The starting design was a 92-residue minibinder, modelled against a formyl transferase N-terminal domain-containing protein.

Target sequence: MKISILNDSPRSWFVPYGQELVLKLRERGHEVARIENTQELPRGDIAFFLSCEQIIGKDVRDRNTNNIVIHASALPQGKGWSPLAWQILEGKNEITLTMFEAADDVDAGDVFATETITFDGHELIDEMRQKEGEAIISLALRFVDAYPNVTSRPQEGKESIYPKRAPKDSELDPKKPLTELFNQLRVADNERYPAFFTHRGHTYVLKIFKKDNEK

Starting binder sequence: MIARFYSKGKLVAEVDIDELYDDGDDGLIIVDPGDALEKISPKELEKLRKRGITTEEEIADYLIKEFKIKRYKLWLKQKGIEVDKIEIDYNN

Computed backbone of the complex, before any changes:
């Protein structure tokens, strides 16, 4: 089949997983293109829109038979941005990923499959992203391996949303114990969006590392 | 671009839309401005033109920012905060 994988950021944590998915699909005999914007999207059978924030209208969606998105929430719950991070901040450690057809409304299309990943509560963002990336690959391969014998169902239930995260969401209250701040530390990105706090009129960046024999 | 959210005359949130995280953390957030561009009112288009927002790309960028503001208002409502006024500061 002709398959396209769209990922719009060369600095995204998802980049190595997108590359792995390309290789695995090519090993299965598919013609696979990796693209960074919707204007380059070729006509084909399947387009995967993974880890991107791009506008797709009918002119883009009409280029492929199926336009597939994978979102890290139990849709229709958790529509919007950073659903893994928001769910960890809410105290969850079981994260459902939903694979669905792109539609006119954001995160609203018919569902093909789900996969649940589980954390033990100690994981930092890189470990959680690794499990998420592996689950995205697993779902995408399951869709392609079953194609064209795929079935979908409408989303059912009450909708909820997550906003786009802002620097304020990474601000720690230095008067709270570390155990109350731990989930904010878990979702902090040491490189791009670190946790920080203000104390005695100065602002400090706080980076977190797990101490173990893995390094 | 700063959005200020008010409830009953009280400032309840302030968000700089240009500082929002681009973490790419999850599945695709898709905004379809094609249908929205077809439905944008002439009055709204004139307001954008007066601000120098004229190309399709500039209008699409504006619509994405408006979508982020609307989602933030909905999130505040989910938390029990009723927003009745939003002020936009275009200090570029």
């Amino acid at each position: 089949m002709k398959i396209s994988i769209l990922n719009d950021s060369p600095r995204s944590w998802f980049v190595p997983y997108g590359q792995e998915l390309v290789l695995k699909l090519r090993e299965r005999g598919h013609e696979v293109a990796r693209i960074e914007n919707t204007q380059e999207l070729p006509r084909g059978d399947i387009a995967f829109f993974l880890s991107c924030e791009q506008i797709i209208g009918k002119d883009v969606r009409d280029r492929n038979t199926n336009n597939i998105v994978i979102h890290a929430s139990a849709l229709p719950q958790g529509k919007g941005w950073s659903p893994l991070a928001w769910q960890i901040l809410e105290g969850k450690n079981e994260i459902t990923l939903t694979m669905f057809e792109a539609a006119d409304d954001v995160d609203a299309g018919d569902v093909f499959a789900t996969e649940t990943i589980t954390f033990d509560g100690h994981e930092l963002i890189d470990e959680m992203r690794q499990k998420e990336g592996e689950a995205i690959i697993s779902l995408a391969l399951r869709f392609v391996d079953a194609y064209p014998n795929v079935t979908s169902r409408p989303q059912e239930g009450k909708e909820s949303i997550y906003p786009k995260r802002a620097p304020k969401d990474s601000e720690l209250d230095p008067k709270k114990p570390l155990t109350e701040l731990f989930n904010q530390l878990r979702v902090a990105d040491n490189e791009r969006y670190p946790a920080f706090f203000t104390h005695r009129g100065h602002t400090y960046v706080l980076k977190i590392f797990k101490k173990d024999n893995e390094k | 671009m700063i959005a200020r959210f008010y409830s009953k005359g009280k400032l309840v949130a302030e968000v700089d839309i240009d500082e929002l995280y681009d973490d790419g953390d999850d599945g695709l957030i898709i905004v379809d401005p094609g249908d929205a561009l077809e439905k944008i009112s002439p009055k709204e288009l004139e307001k954008l033109r007066k601000r120098g927002i004229t190309t399709e790309e500039e209008i699409a960028d504006y619509l994405i920012k408006e979508f982020k503001i609307k989602r933030y208002k909905l999130w505040l409502k989910q938390k029990g905060i009723e927003v009745d006024k939003i002020e936009i500061d275009y200090n570029n």

The binder used two main surfaces. A long, acidic loop ran across the target, with binder Tyr21 lying along target Lys164 to Pro167 and binder Asp23 forming a salt bridge with target Arg165. Alongside it, the binder's third helix rested on target Trp81, Trp86, Ile161 and Pro163.

All structures and binding outcomes described here came from computation, and none was measured in an experiment. Each variant was built on and compared with the incumbent, the best design up to that point.

## Variant 1: E19L/Y21W/R71K

The predicted effect of E19L/Y21W/R71K was strongly negative. Binder Tyr21 had hydrogen-bonded to target Lys164, Arg165 and Ser170, while Glu19 touched target Pro167 and Arg71 touched target Trp81. Tryptophan may have been too bulky at position 21, but the variant had no reliable binding pose in which to check.

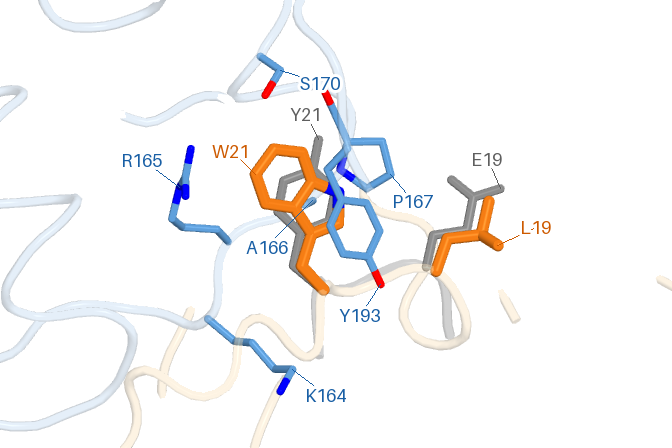
Y21W and E19L near target Lys164 to Pro167, with old side chains in gray, new ones in orange and target residues in blue. Here and below, any dashes link polar atoms that lie close in one sampled model; the discussion ignores those that don't recur across predictions.

## Variant 2: E19D/L20Q/D22S

E19D/L20Q/D22S had a negative predicted effect. Binder Asp19 still touched target Pro167, and Gln20 gained a hydrogen bond to the backbone of target Lys164 but left Ala166. Binder Ser22 no longer made a backbone hydrogen bond to target Arg192, and the salt bridge between binder Lys68 and target Glu53 also disappeared.

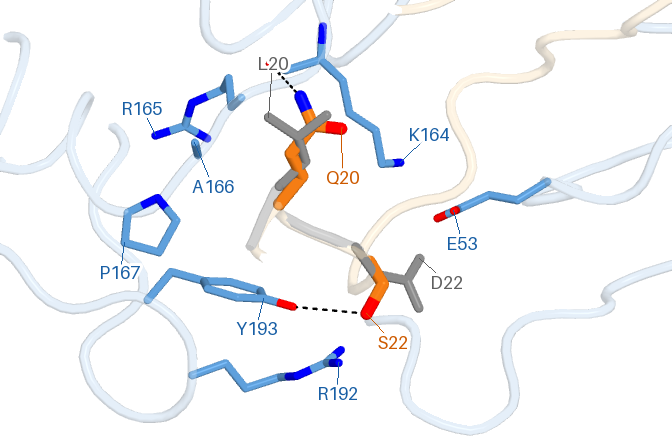
D22S and L20Q with target Lys164, Ala166, Arg192 and Tyr193.

## Variant 3: Y21D/L28Y/I64L/F67Y

For Y21D/L28Y/I64L/F67Y, the predicted effect was strongly negative, and the binder could not be placed with confidence. Aspartate removed the ring that had lain against target Pro167 and Tyr193. Tyrosine at binder position 28 also put a larger, more polar group where leucine had met target Phe49, Cys52 and Val69. Either could have contributed.

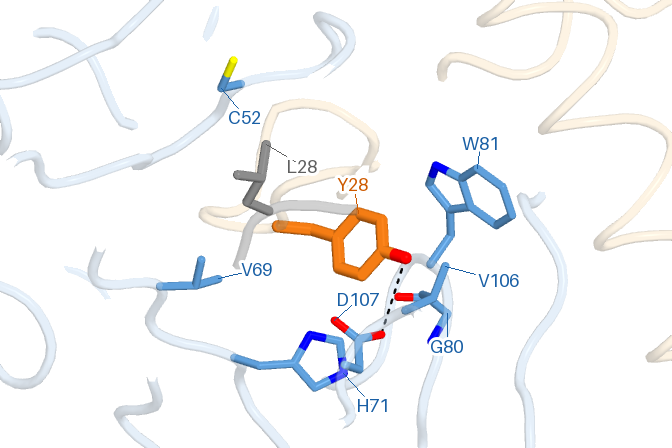
L28Y among target Cys52, Val69, His71 and Trp81.

## Variant 4: V31I/D32Q/E66M/R71Y

V31I/D32Q/E66M/R71Y had a positive predicted effect and became the incumbent. Binder Arg71 had touched only target Trp81, whereas tyrosine also reached Gly80 and Ile161, a largely nonpolar patch that plausibly suits a ring. Binder Ile31 settled against target Ala102 to Asp104, and Gln32 against target Ile55. Binder Met66 made no lasting contact. The gain could not be assigned to any one mutation.

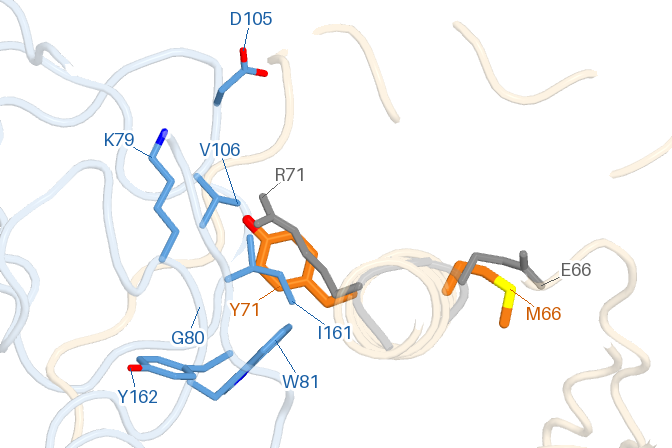
R71Y and E66M, shown with target Gly80, Trp81 and Ile161.

## Variant 5: D23E/I30L/K68Y

With D23E/I30L/K68Y, the predicted effect was neutral, so the incumbent stayed. The longer binder Glu23 formed salt bridges with both target Arg129 and Arg165, and Leu30 made backbone hydrogen bonds with target Gln54 and Ile56. However, binder Tyr68 could not keep lysine's salt bridge to target Glu53. Gains and losses may have cancelled.

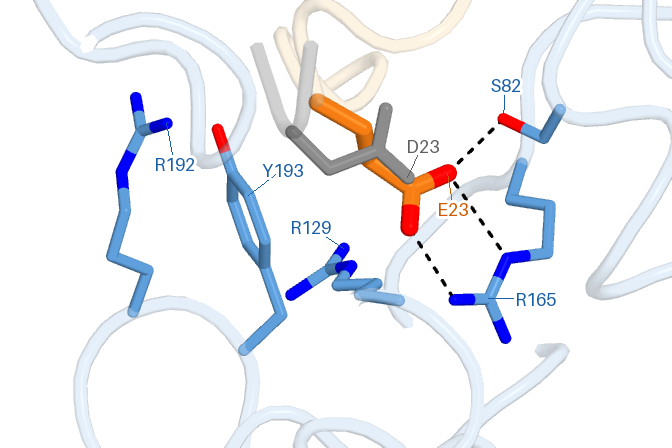
D23E with target Ser82, Arg129 and Arg165.

## Variant 6: E19V/D26W/I31Q

The predicted effect of E19V/D26W/I31Q was strongly negative. Binder Val19 touched target Pro167. Binder Trp26 met target Glu53, Gly80 and Trp81 but left Pro83, while Gln31 abandoned the patch around target Ala103. The loop appeared to have rearranged: binder Asp22 lost its hydrogen bond to target Ser9 and came close to the similarly charged target Glu53.

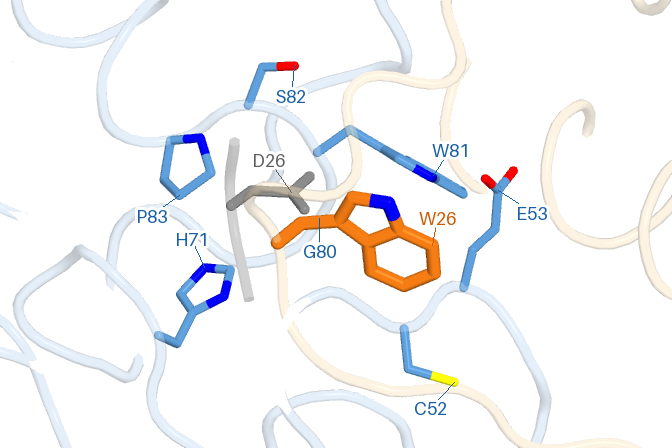
D26W beside target Glu53, Gly80, Trp81 and Pro83.

## Variant 7: L20F/D25A/I29Q/L74E

L20F/D25A/I29Q/L74E was neutral in its predicted effect. Binder Phe20 and Glu74 kept their predecessors' contacts. Binder Ala25 exchanged target Trp13 and Ser82 for Phe14 and a backbone hydrogen bond to Ser51. Of the hydrophobic cluster that binder Ile29 had reached, glutamine retained only target Val69, suggesting that the rest was dispensable or compensated for.

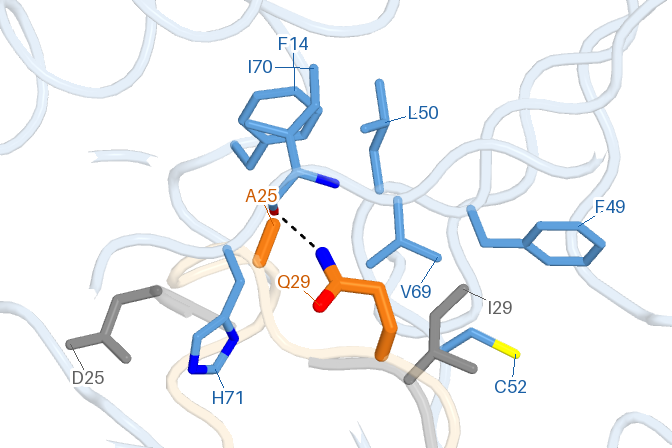
I29Q and D25A near target Phe14, Phe49, Cys52 and Val69.

## Variant 8: G24Y/I64M/F67Y/Q78K

The predicted effect was negative for G24Y/I64M/F67Y/Q78K. Binder Gly24 had made backbone hydrogen bonds to target Ser12, Trp13 and Ser51, and tyrosine lost them, perhaps for lack of room. Binder Tyr67 drew away from target Trp81 and Val106, while Met64 traded target Ile55 for Gln54. Binder Lys78 gained a salt bridge to target Glu90 but gave up glutamine's hold on target Ile161.

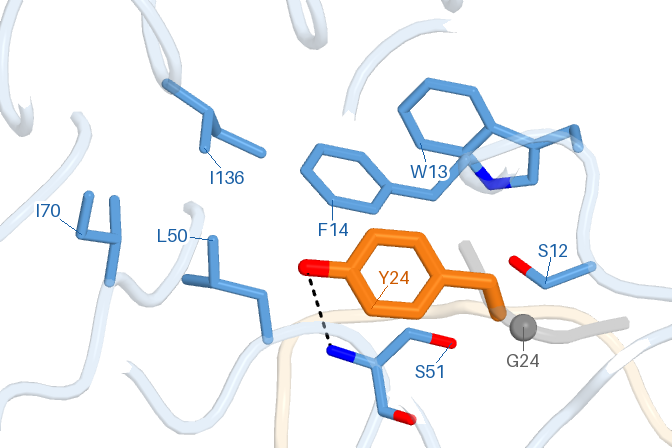
G24Y next to target Ser12, Trp13 and Ser51.

## Variant 9: D25N/D26T/L28S

D25N/D26T/L28S came out with a neutral predicted effect. Binder Ser28 lost leucine's contacts with target Cys52 and Trp81. In exchange, binder Asn25 hydrogen-bonded through its backbone to target Ser51, and Thr26 bonded to the backbone of target Ile70. This stretch of loop seemed able to find alternative contacts with small polar residues.

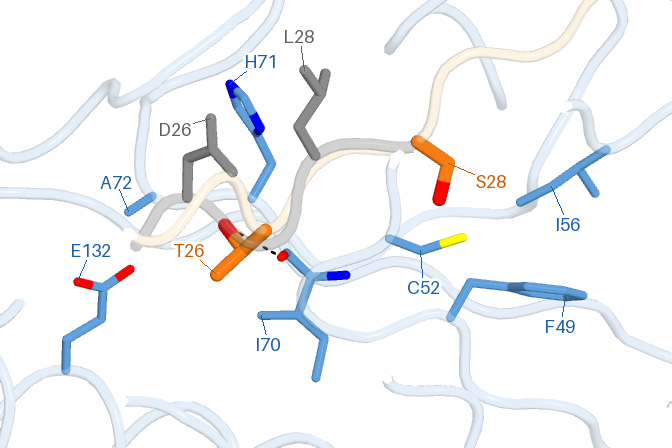
D26T and L28S with target Cys52, Ile70 and His71.

## Variant 10: V15L/D23E/D25G

The predicted effect of V15L/D23E/D25G was positive, making it the new incumbent. Binder Glu23 kept the hydrogen bond to target Ser82 and the salt bridge to Arg165, and now also packed against that arginine. Binder Gly25 made a backbone hydrogen bond to target Ser51, while Leu15 only grazed the target. Glycine may have relaxed the loop and shed an unhelpful charge. Still, D23E and the removal of Asp25 had each appeared in neutral variants, so neither could take sole credit.

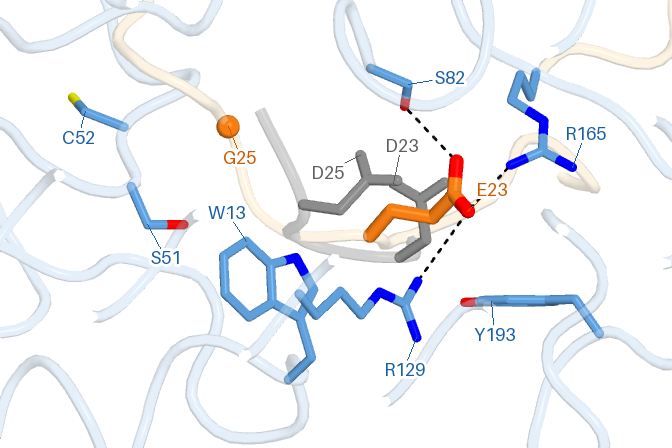
D23E and D25G with target Ser51, Ser82, Arg165 and Tyr193.

## Variant 11: E23K/G27L/I29F

E23K/G27L/I29F produced a strongly negative predicted effect. Binder Lys23 left target Ser82 and Arg165 for Ser9 and Glu53, as might be expected when a positive charge replaces an arginine's acidic partner. Neighbouring Asp22 lost its hydrogen bonds to target Ser9 and Arg192. Binder Leu27 found little to touch, and Phe29 moved from target Val69 to Glu53.

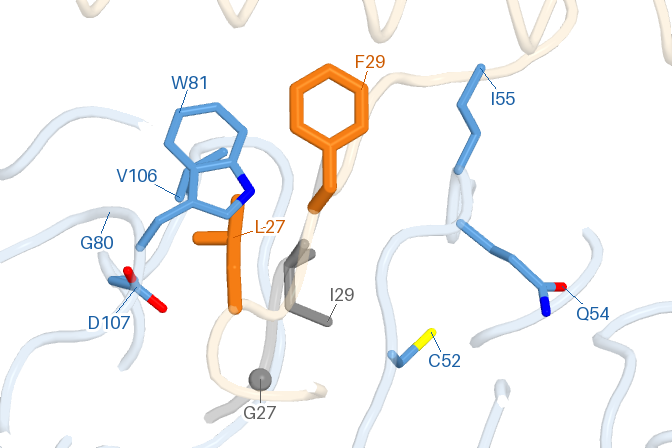
I29F and G27L near target Cys52, Gln54 and Trp81.

## Variant 12: E19Q/G25L/L74K/Q78R

For E19Q/G25L/L74K/Q78R, the predicted effect was negative. Binder Leu25 nestled among target Trp13, Phe14, Leu50 and Ile136, and Gln19 and Lys74 kept the earlier contacts. Binder Arg78 formed a salt bridge with target Glu90 and still bonded to the backbone of Ile161, though it no longer packed there. These mostly attractive contacts did not explain the decline.

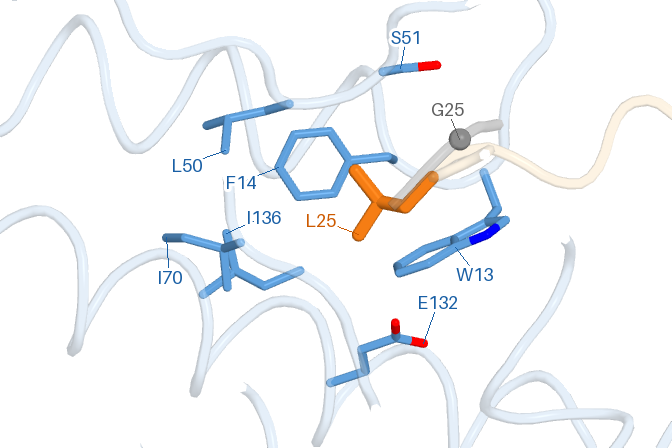
G25L among target Trp13, Phe14, Leu50 and Ile136.

## Variant 13: D22N/G24N/I29V

D22N/G24N/I29V had a negative predicted effect. Without a charge, binder Asn22 lost the salt bridge to target Arg192, along with hydrogen bonds to that residue and Ser9. Binder Asn24 added little, and Val29 moved from target Val69 to Trp81. Binder Glu23 also let go of target Ser82 and Arg165, with Asp26 taking its place, which suggested that the loop had slipped.

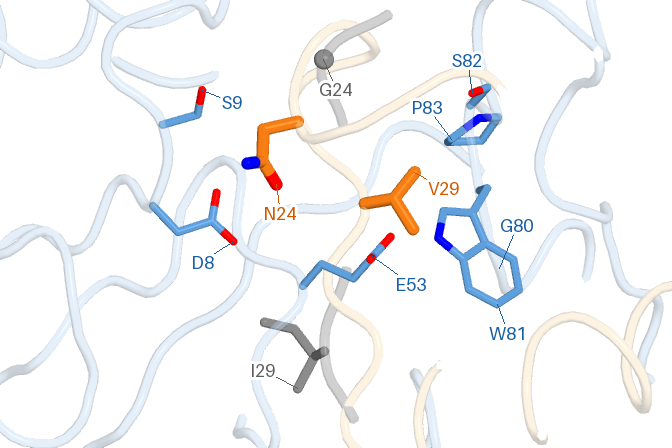
I29V and G24N near target Ser9, Trp81 and Ser82, with the old binder laid onto the new pose.

## Variant 14: E14R/Y21R/D22V/L28Y

The predicted effect of E14R/Y21R/D22V/L28Y was strongly negative. The binder shifted, and its Arg21 merely brushed target Lys164, a poor substitute for tyrosine on this positively charged stretch. Binder Val22 kept only a backbone hydrogen bond to target Tyr193. Binder Arg14 and Tyr28 made little contact, and Glu23 lost target Ser82 and Arg165.

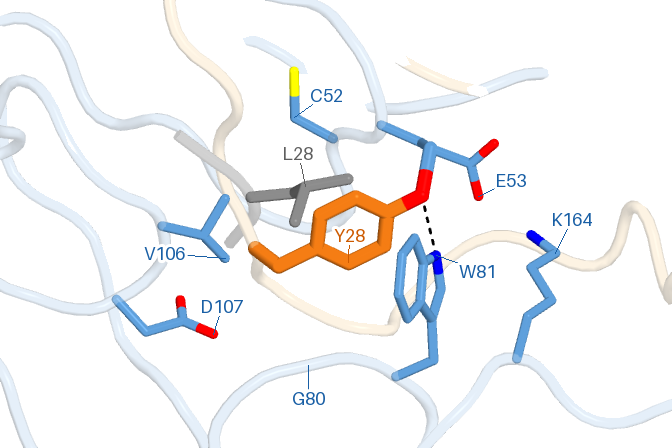
L28Y with target Gly80, Trp81 and Lys164.

## Variant 15: L20V/Y21F/P33L/Y71W

With L20V/Y21F/P33L/Y71W, the predicted effect was negative. Binder Phe21 preserved tyrosine's packing and backbone bonds, but had no hydroxyl to offer target Ser170. The shorter binder Val20 lost target Ala166, and Leu74 lost target Ile161. Those losses apparently outweighed Leu33's contact with target Ile55 and Trp71's wider reach to target Lys79, Val106 and Tyr162.

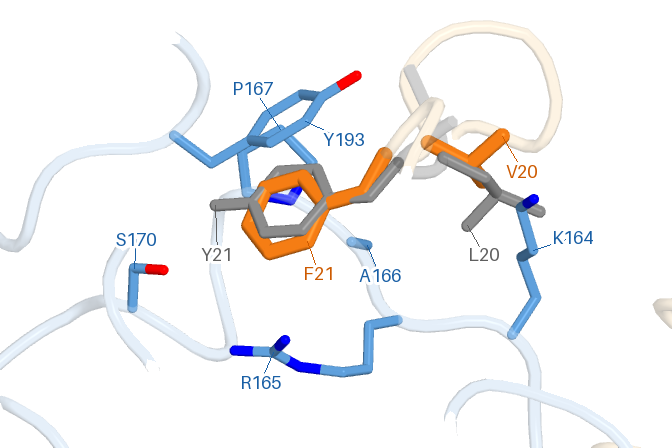
Y21F and L20V along target Lys164, Ala166, Pro167 and Ser170.

## Variant 16: D22E/Y72M/Q78L

D22E/Y72M/Q78L was negative in its predicted effect. Binder Glu22 kept the charge yet lost the hydrogen bond to target Ser9 and the salt bridge to Arg192, suggesting that length mattered too. Binder Met72 and Leu78 could not make their predecessors' hydrogen bonds to target Lys168 and the backbone of Ile161, respectively.

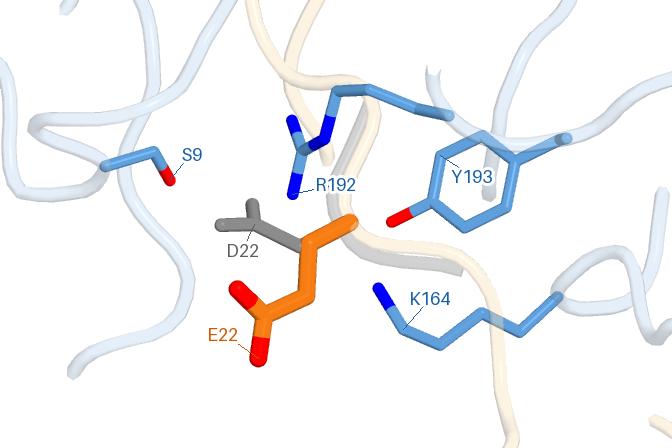
D22E with target Ser9, Arg192 and Tyr193.

## Variant 17: I29V/Q32L/I64T

The predicted effect of I29V/Q32L/I64T was neutral. Binder Val29 touched target Phe49 and Cys52 as well as Val69, Leu32 rested on target Ile55, and Thr64 withdrew from target Glu53. Because I29V was tolerated here, it was probably not the main problem in variant 13.

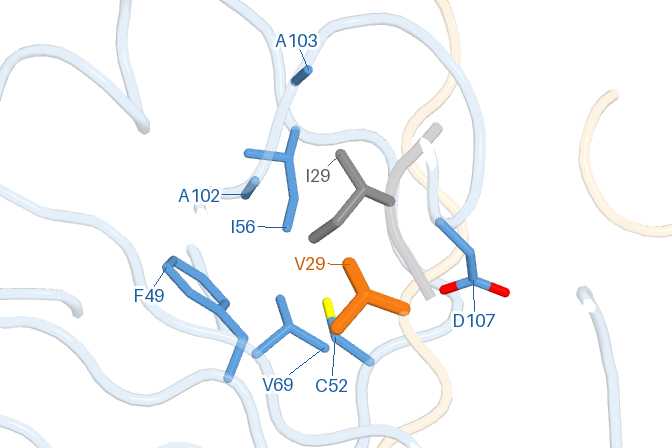
I29V beside target Phe49, Cys52 and Val69.

## Variant 18: L15R/Y21L/E23K

L15R/Y21L/E23K had a strongly negative predicted effect and yielded no trustworthy pose. Binder Leu15 had scarcely touched the target, so the likelier causes were the loss of the Tyr21 ring and the charge reversal at position 23, opposite target Arg165.

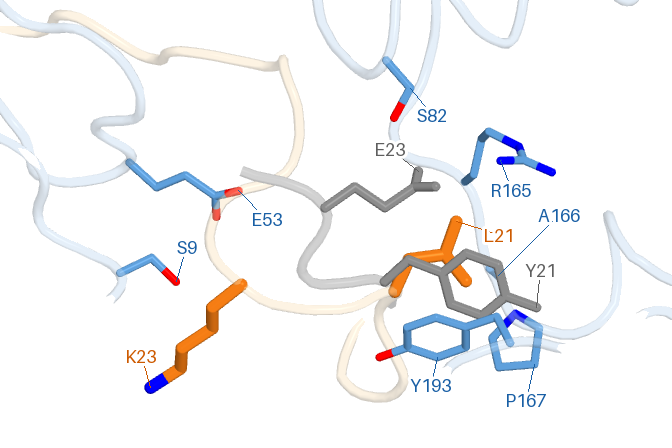
Y21L and E23K with target Ser82, Arg165, Pro167 and Tyr193.

## The resulting design

Variant 10 was the best design overall, with a confidently modelled interface and better predicted binding than the start. It carried V31I/D32Q/E66M/R71Y from variant 4 together with V15L/D23E/D25G.

Final binder sequence: MIARFYSKGKLVAELDIDELYDEGGDGLIIIQPGDALEKISPKELEKLRKRGITTEEEIADYLIKMFKIKYYKLWLKQKGIEVDKIEIDYNN

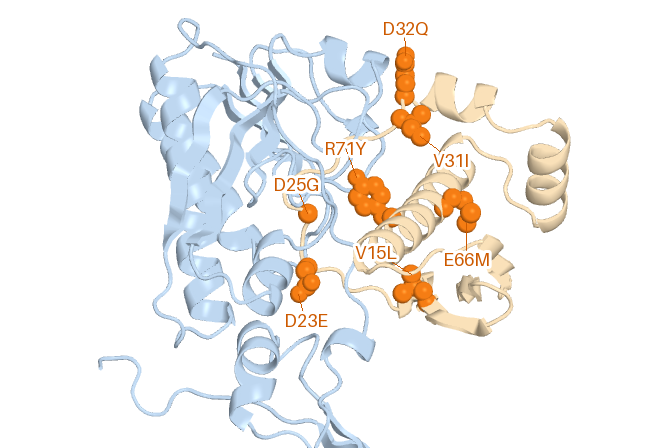
The final complex, with the target in pale blue, the binder in pale orange and the side chains that differ from the start as orange spheres.

## What this target wants

Mutations always came in groups, so preferences at single positions remain inferences. The predictions most clearly favored an anchor at binder positions 21 to 23: tyrosine along target Lys164 to Ser170, aspartate at target Ser9 and Arg192, and an acid, glutamate in the best design, at target Ser82 and Arg165. Every variant that replaced Tyr21 or Asp22 fared worse, even with a close chemical relative.

Further along the binder loop, the predictions favored glycine at 24 and a small residue at 25. Small polar residues were tolerated at 26 and 28, and position 29 accepted isoleucine, valine or glutamine.

On the binder's helix, they favored aromatic residues at 67, 71, 72 and 75, covering target Trp81, Trp86, Ile161 and Pro163, with Gln78 bonding to the target backbone. Variants that swapped this glutamine for a salt bridge to target Glu90 did not improve.

The changes to avoid, according to the predictions, were positive charge at binder position 21 or 23, loss of the ring at 21, and bulky side chains from 24 to 28, even when they appeared to add contacts.